The binder covers a patch of strands and loops, with helices at its edge, on a DUF6429 domain-containing protein from unclassified Parabacteroides.

Target sequence: MKTIDEVKRDLTLILLYLNSWEEQAHVPYRRSWKGYDFDDIDKLIEQEFISGKHTSKSISFYEEGIAKAKELAKEYGIEV

Starting nanobody (VHH): EVQLVESGGGLVQAGGSLRLSCVASGIFDDNTDLAWYRQPPGNERDWVATILGTRTYYADSVKGRFTVSRDNAKNTLYLQMNSLEPEDTATYYCWDFLDDIWGQGTLVTVSS

Predicted structure:
Amino acid sequence: MKTIDEVKRDLTLILLYLNSWEEQAHVPYRRSWKGYDFDDIDKLIEQEFISGKHTSKSISFYEEGIAKAKELAKEYGIEV
Amino acid sequence: EVQLVESGGGLVQAGGSLRLSCVASGIFDDNTDLAWYRQPPGNERDWVATILGTRTYYADSVKGRFTVSRDNAKNTLYLQMNSLEPEDTATYYCWDFLDDIWGQGTLVTVSS
Repeated sequence: MKTIDEVKRDLTLILLYLNSWEEQAHVPYRRSWKGYDFDDIDKLIEQEFISGKHTSKSISFYEEGIAKAKELAKEYGIEV
Repeated sequence: EVQLVESGGGLVQAGGSLRLSCVASGIFDDNTDLAWYRQPPGNERDWVATILGTRTYYADSVKGRFTVSRDNAKNTLYLQMNSLEPEDTATYYCWDFLDDIWGQGTLVTVSS
């Protein structure tokens, strides 16, 4: 059973993905603006789902982070 | 405030090589995502290469000829350009796309 903190981190990764955009046409990575709990962002960086400096305005998705966000979205009943 | 300064541009003959440098102020580590863009004379800026963590991505037109790398100890992003062609002539820019900060550019001219 997931803790509330684990659920918040899952939802953070899902929201980052839903609000993400492709940096360049046909480039295989996506970006998303920050604006979420920085402890959750730091954990997602530590897990290597996303990349970004502590002070940056935005993050970049790794491929594994995109896959994880889609997996979690399905788990939470969100079609992506 | 983060600043980016490019250097290493110049005149080179076709088939030659150049290494560009982009020195960053402030924090520079594996979570500092950077890109190289270039602007040919009279044209729009085109994407060249990106480093995202340890992962690198290249535009099709430069694959196999250009290599991006970083040295975190020197706060420097490099672009090694080999087998240069006249169409590589452009002003090359370093971009911190997470903070939307551009360098001033360094001019590369490839003569035939």

Structures and binding outcomes here all come from computation, not measurement. Numbering runs sequentially along each chain, not by an antibody scheme. Each step changes the reference, the best nanobody so far.

## Step 1

Q: T54, in CDR2, has no steady target contact. In the model, does T54K tighten or loosen the complex?

A: Neither; predicted binding is about the same, and the reference stays. The lysine forms a salt bridge with target E48 and a backbone hydrogen bond to target Y62. Losing the bond from binder Y37 to target Q24 may offset this.

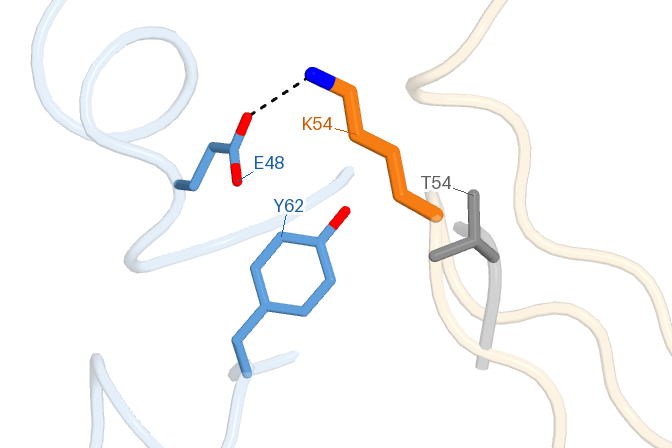
T54K beside target E48 and Y62, with the old side chain gray, the new one orange and target residues blue. Each close-up shows one of several predicted models, with close polar atoms joined by dashes; the description keeps to bonds found in a majority of the models.

## Step 2

Q: L52, in CDR2, rests against target Y29, S60 and Y62. Rate L52S: helps, hurts or neutral?

A: It helps predicted binding and becomes the reference. Serine hydrogen-bonds to target S51 and Y62, so its small hydroxyl may suit these polar neighbors. Binder D100 also gains a salt bridge with target R31.

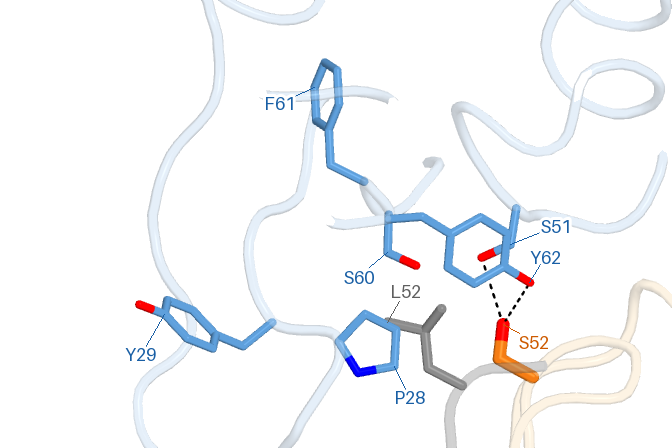
L52S among target Y29, S51, S60 and Y62.

## Step 3

Q: T32, in CDR1, only grazes target K53. What would you expect from T32S?

A: Expect weaker binding, so it is dropped. Serine grazes the same residue, leaving no direct explanation. The lost methyl may have supported the loop.

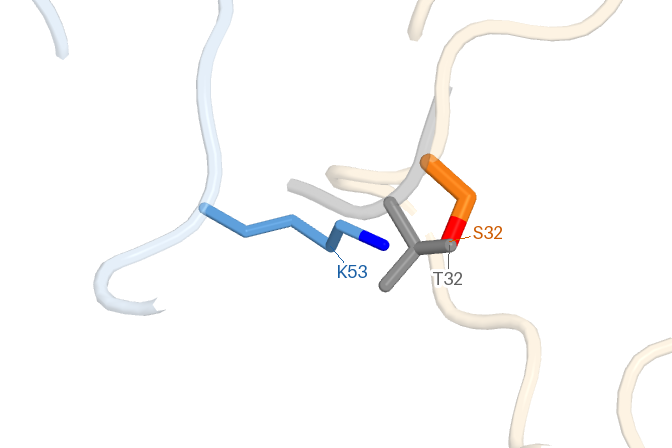
T32S near target K53.

## Step 4

Q: D33 (CDR1) hydrogen-bonds to target S51 and S60, and S52 to target S51 and Y62. L98 (CDR3) lies against target R31, I59 and S60, its backbone bonding to S58. Claim: D33N/S52L/L98G beats the reference. Agree or disagree?

A: Agree; it is predicted to bind better and becomes the reference. N33 keeps the aspartate's partners and adds the backbone of target S51. L52 nestles against target S51, S60 and Y62. G98 pairs backbone to backbone with target K57 and S58, perhaps because glycine allows a closer approach. This step cannot apportion the credit.

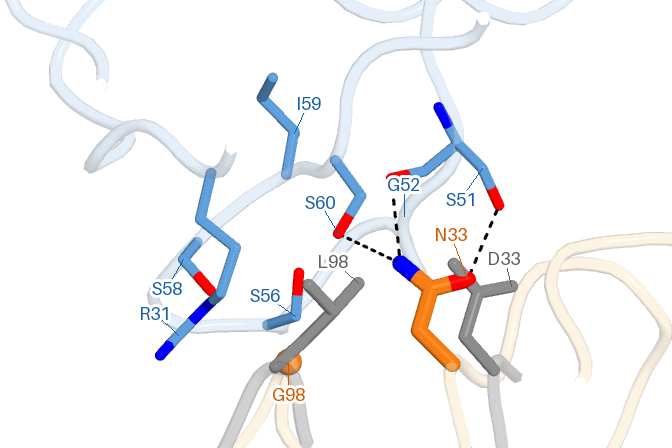
L98G and D33N near target S51, S58 and S60.

## Step 5

Q: G53, in CDR2, just brushes target Y62. How does G53P look for binding?

A: Very poor; predicted binding deteriorates sharply, and glycine stays. Proline presses against target S51, but its rigid ring may distort the loop.

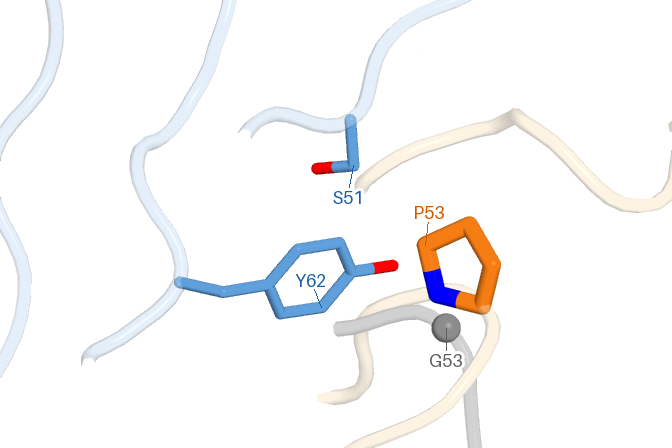
G53P beside target S51 and Y62.

## Step 6

Q: L52 sits against target S51, S60 and Y62. Should L52N leave binding intact or change it?

A: Change it for the worse, the model says, so leucine stays. Asparagine trades that packing for hydrogen bonds to target S60 and the backbone of target F61. Serine helped earlier, so polarity alone is probably not the trouble. Both serine and leucine lie against target Y62, which asparagine does not.

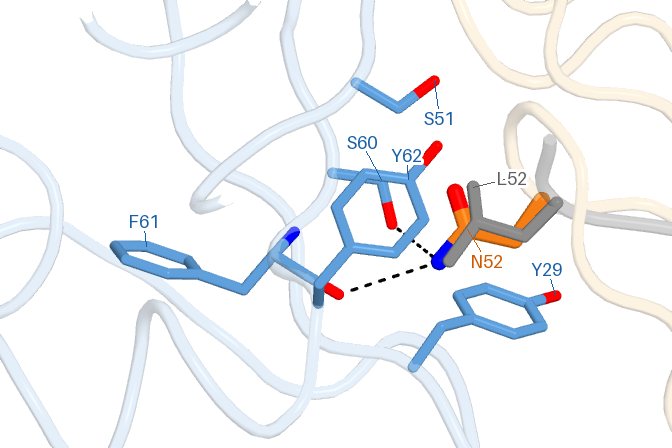
L52N among target S51, S60, F61 and Y62.

## Step 7

Q: T50, in CDR2, touches and hydrogen-bonds to target Y29. Does T50V tighten or loosen the modelled complex?

A: It tightens the modelled complex and becomes the reference. Valine contacts target P28 and Y29, whose rings probably suit a methyl better than a hydroxyl. Binder Y37 now hydrogen-bonds to target Y29, and binder N31 gains backbone bonds to target S51 and G52. Binder D96 and D99 lose their salt bridges with target K53.

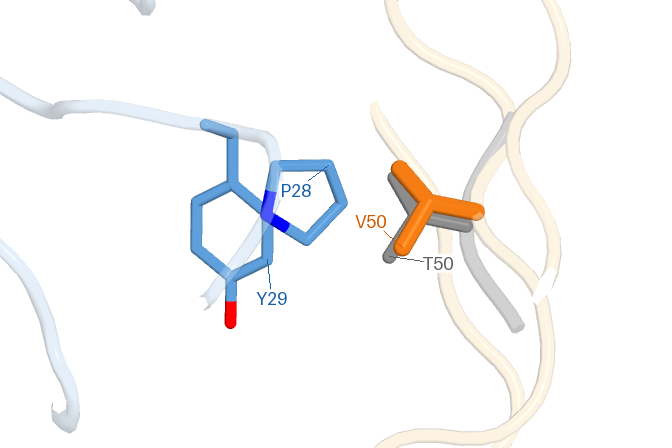
T50V against target P28 and Y29.

## Step 8

Q: Y57, in CDR2, leans on target P28. Rate Y57F: helps, hurts or neutral?

A: Neutral in the prediction, so tyrosine stays. Phenylalanine makes the same contact, suggesting that the hydroxyl adds little.

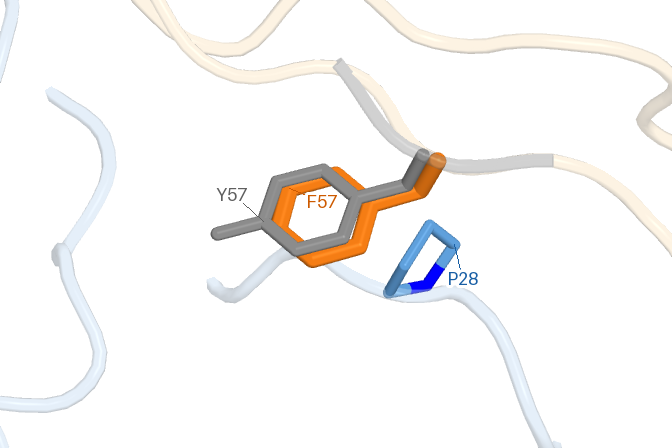
Y57F beside target P28.

## Step 9

Q: V50 contacts target P28 and Y29. R55 (CDR2) lies along target Y62 and forms a salt bridge with target E64. G98 pairs with the backbone of target K57 and S58. What would you expect from V50T/R55N/G98L?

A: Expect much weaker binding; the reference stays. T50 bonds to target Y29 again, N55 has no steady partner, and L98 touches target S58 and I59 but loses the pairing with K57. The first change undoes a predicted gain, though all three may contribute.

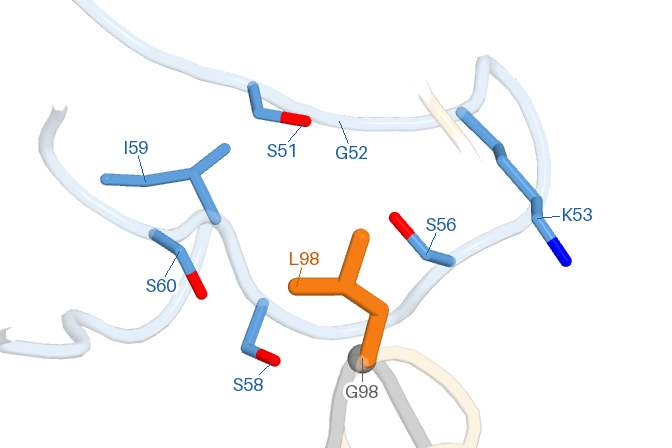
G98L near target S56, S58, I59 and S60.

## Step 10

Q: R55 engages target Y62 and E64. Claim: R55G beats the reference. Agree or disagree?

A: Disagree; it is predicted to bind worse and is dropped. Glycine holds neither partner, so the arginine's length and charge are probably missed.

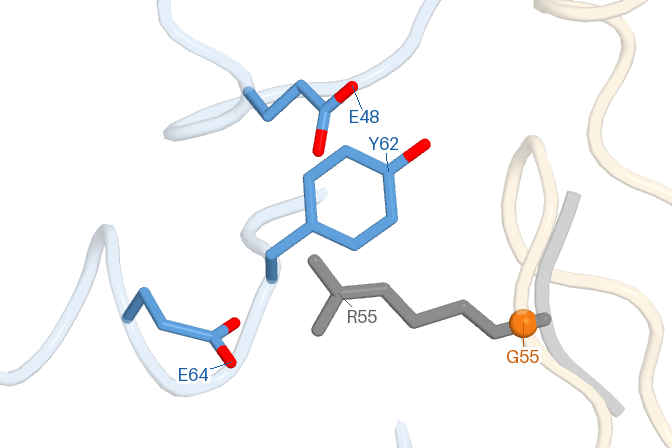
R55G near target E48, Y62 and E64.

## Step 11

Q: G53 lightly touches target S51 and Y62. How does G53S look for binding?

A: Poor; predicted binding declines, and glycine stays. Serine hydrogen-bonds to target Y62, but binder N31 loses its bond to target S51. Together with proline, this suggests the loop needs glycine's small size or flexibility.

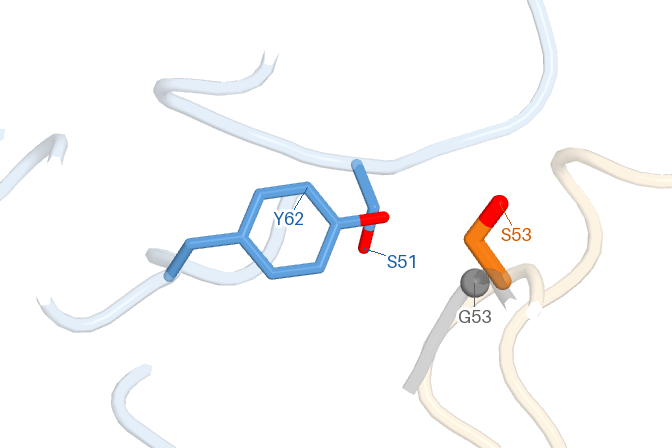
G53S beside target S51 and Y62.

## Step 12

Q: V50 contacts target P28 and Y29, and Y57 target P28. F97 (CDR3) rests on target Y29 and R31, its backbone bonding to R31 and S58. Should V50P/Y57V/F97L leave binding intact or change it?

A: Change it greatly for the worse in the model; the reference stays. All three keep their partners, so those contacts do not explain the drop. Proline strain or the loss of aromatic surface might.

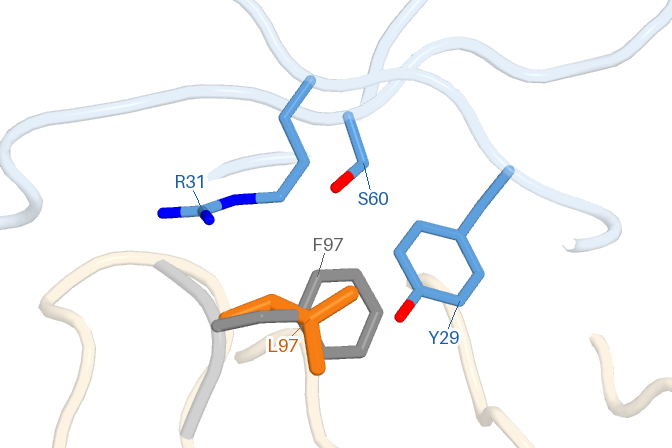
F97L beside target Y29, R31 and S60.

## Step 13

Q: N31 (CDR1) makes backbone bonds to target S51, G52 and K53. R55 engages target Y62 and E64. D100 (CDR3) forms a salt bridge with target R31 but sits near the like-charged target E23. Does N31D/R55I/D100Q tighten or loosen the modelled complex?

A: It loosens the modelled complex greatly and is dropped. D31 keeps its backbone bond only to target K53. I55 touches target Y62 alone, and Q100 lies against target R31 and W33. The lost bonds and charge pairs may outweigh any eased repulsion, but no single change can be blamed.

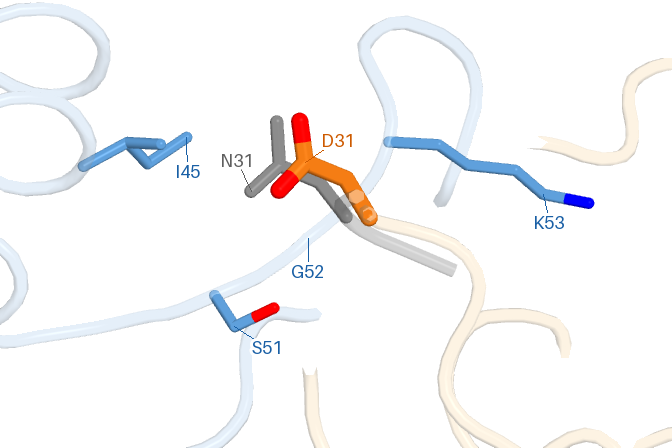
N31D near target I45, S51, G52 and K53.

## Step 14

Q: F97 rests on target Y29 and R31. Rate F97M: helps, hurts or neutral?

A: Neutral in the prediction, so phenylalanine stays. Methionine keeps the packing on target Y29 and the backbone bonds to target R31 and S58, suggesting that a ring is not essential.

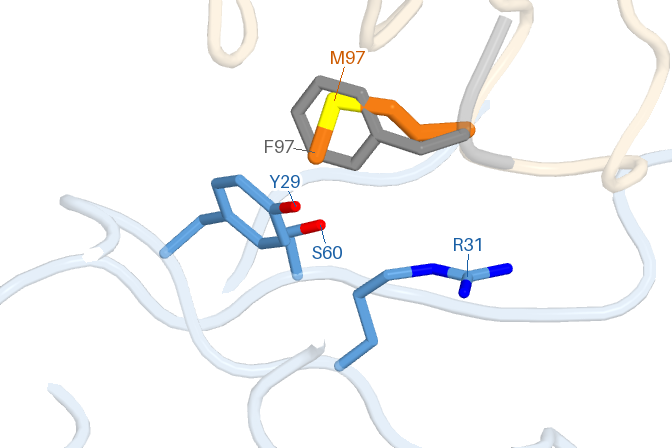
F97M beside target Y29, R31 and S60.

## Step 15

Q: G98 pairs with the backbone of target K57 and S58. What would you expect from G98L alone?

A: Expect much weaker binding; glycine stays. Leucine touches target S56, I59 and S60 and still bonds to S58, but the pairing with K57 goes, as do several CDR1 backbone bonds. Its bulk probably holds the backbones apart, which suggests that glycine contributed in step 4.

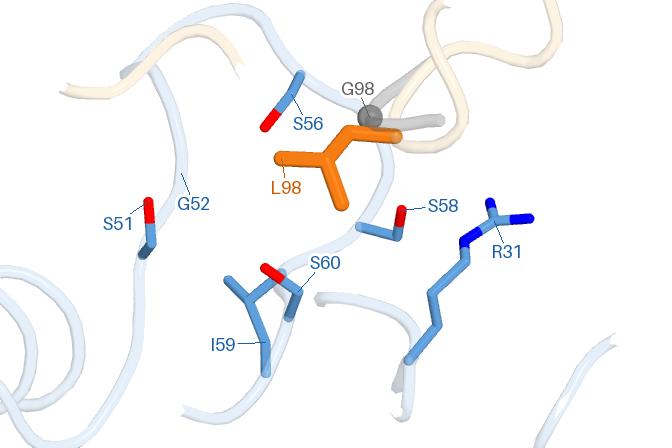
G98L among target S56, S58, I59 and S60.

## Step 16

Q: R55 engages target Y62 and E64. Claim: R55N beats the reference. Agree or disagree?

A: Disagree; it is predicted to bind worse and is dropped. Short, neutral asparagine only skims target Y62 and loses the salt bridge to target E64, the likely cost. Binder D96 and D99 regain their bridges to target K53 without making up for it.

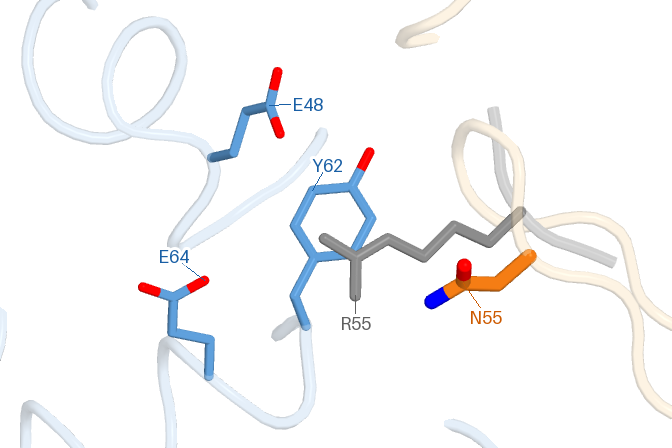
R55N near target E48, Y62 and E64.

## What the target wants

The best design is the reference from step 7, carrying D33N/T50V/L98G, with leucine restored at 52. It is predicted to bind far better than the start, and its modelled interface is confident.

Final nanobody: EVQLVESGGGLVQAGGSLRLSCVASGIFDDNTNLAWYRQPPGNERDWVAVILGTRTYYADSVKGRFTVSRDNAKNTLYLQMNSLEPEDTATYYCWDFGDDIWGQGTLVTVSS

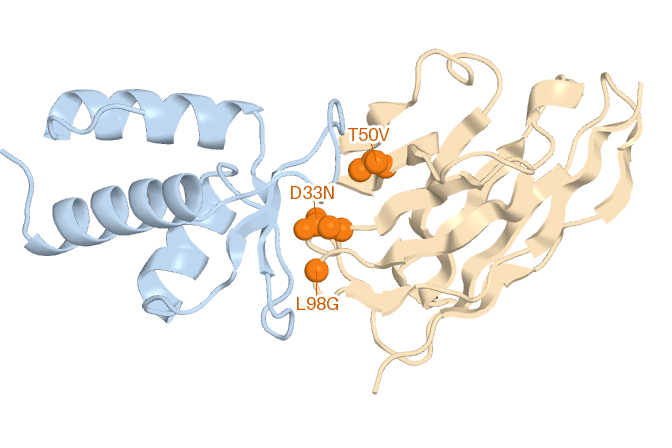
The final complex, with the target pale blue, the binder pale orange and side chains that differ from the start as orange spheres.

The predictions favor close backbone contact: glycine at binder position 98 against target K57 and S58, and CDR1 along target S51 to K53. Binder N33 bonds there too, though it was never tried alone. Around target P28 and Y29, they favor nonpolar surface: valine at binder 50, tyrosine or phenylalanine at 57, and phenylalanine or methionine at 97. Binder 55 does best as arginine, spanning target Y62 and E64. At binder 52, leucine serves in the final design, while serine did better in the starting one.

The predictions argue against leucine at binder 98, proline or serine at 53, asparagine at 52, serine at 32, and short, uncharged residues at 55. An added hydrogen bond or salt bridge does not by itself promise a better predicted fit.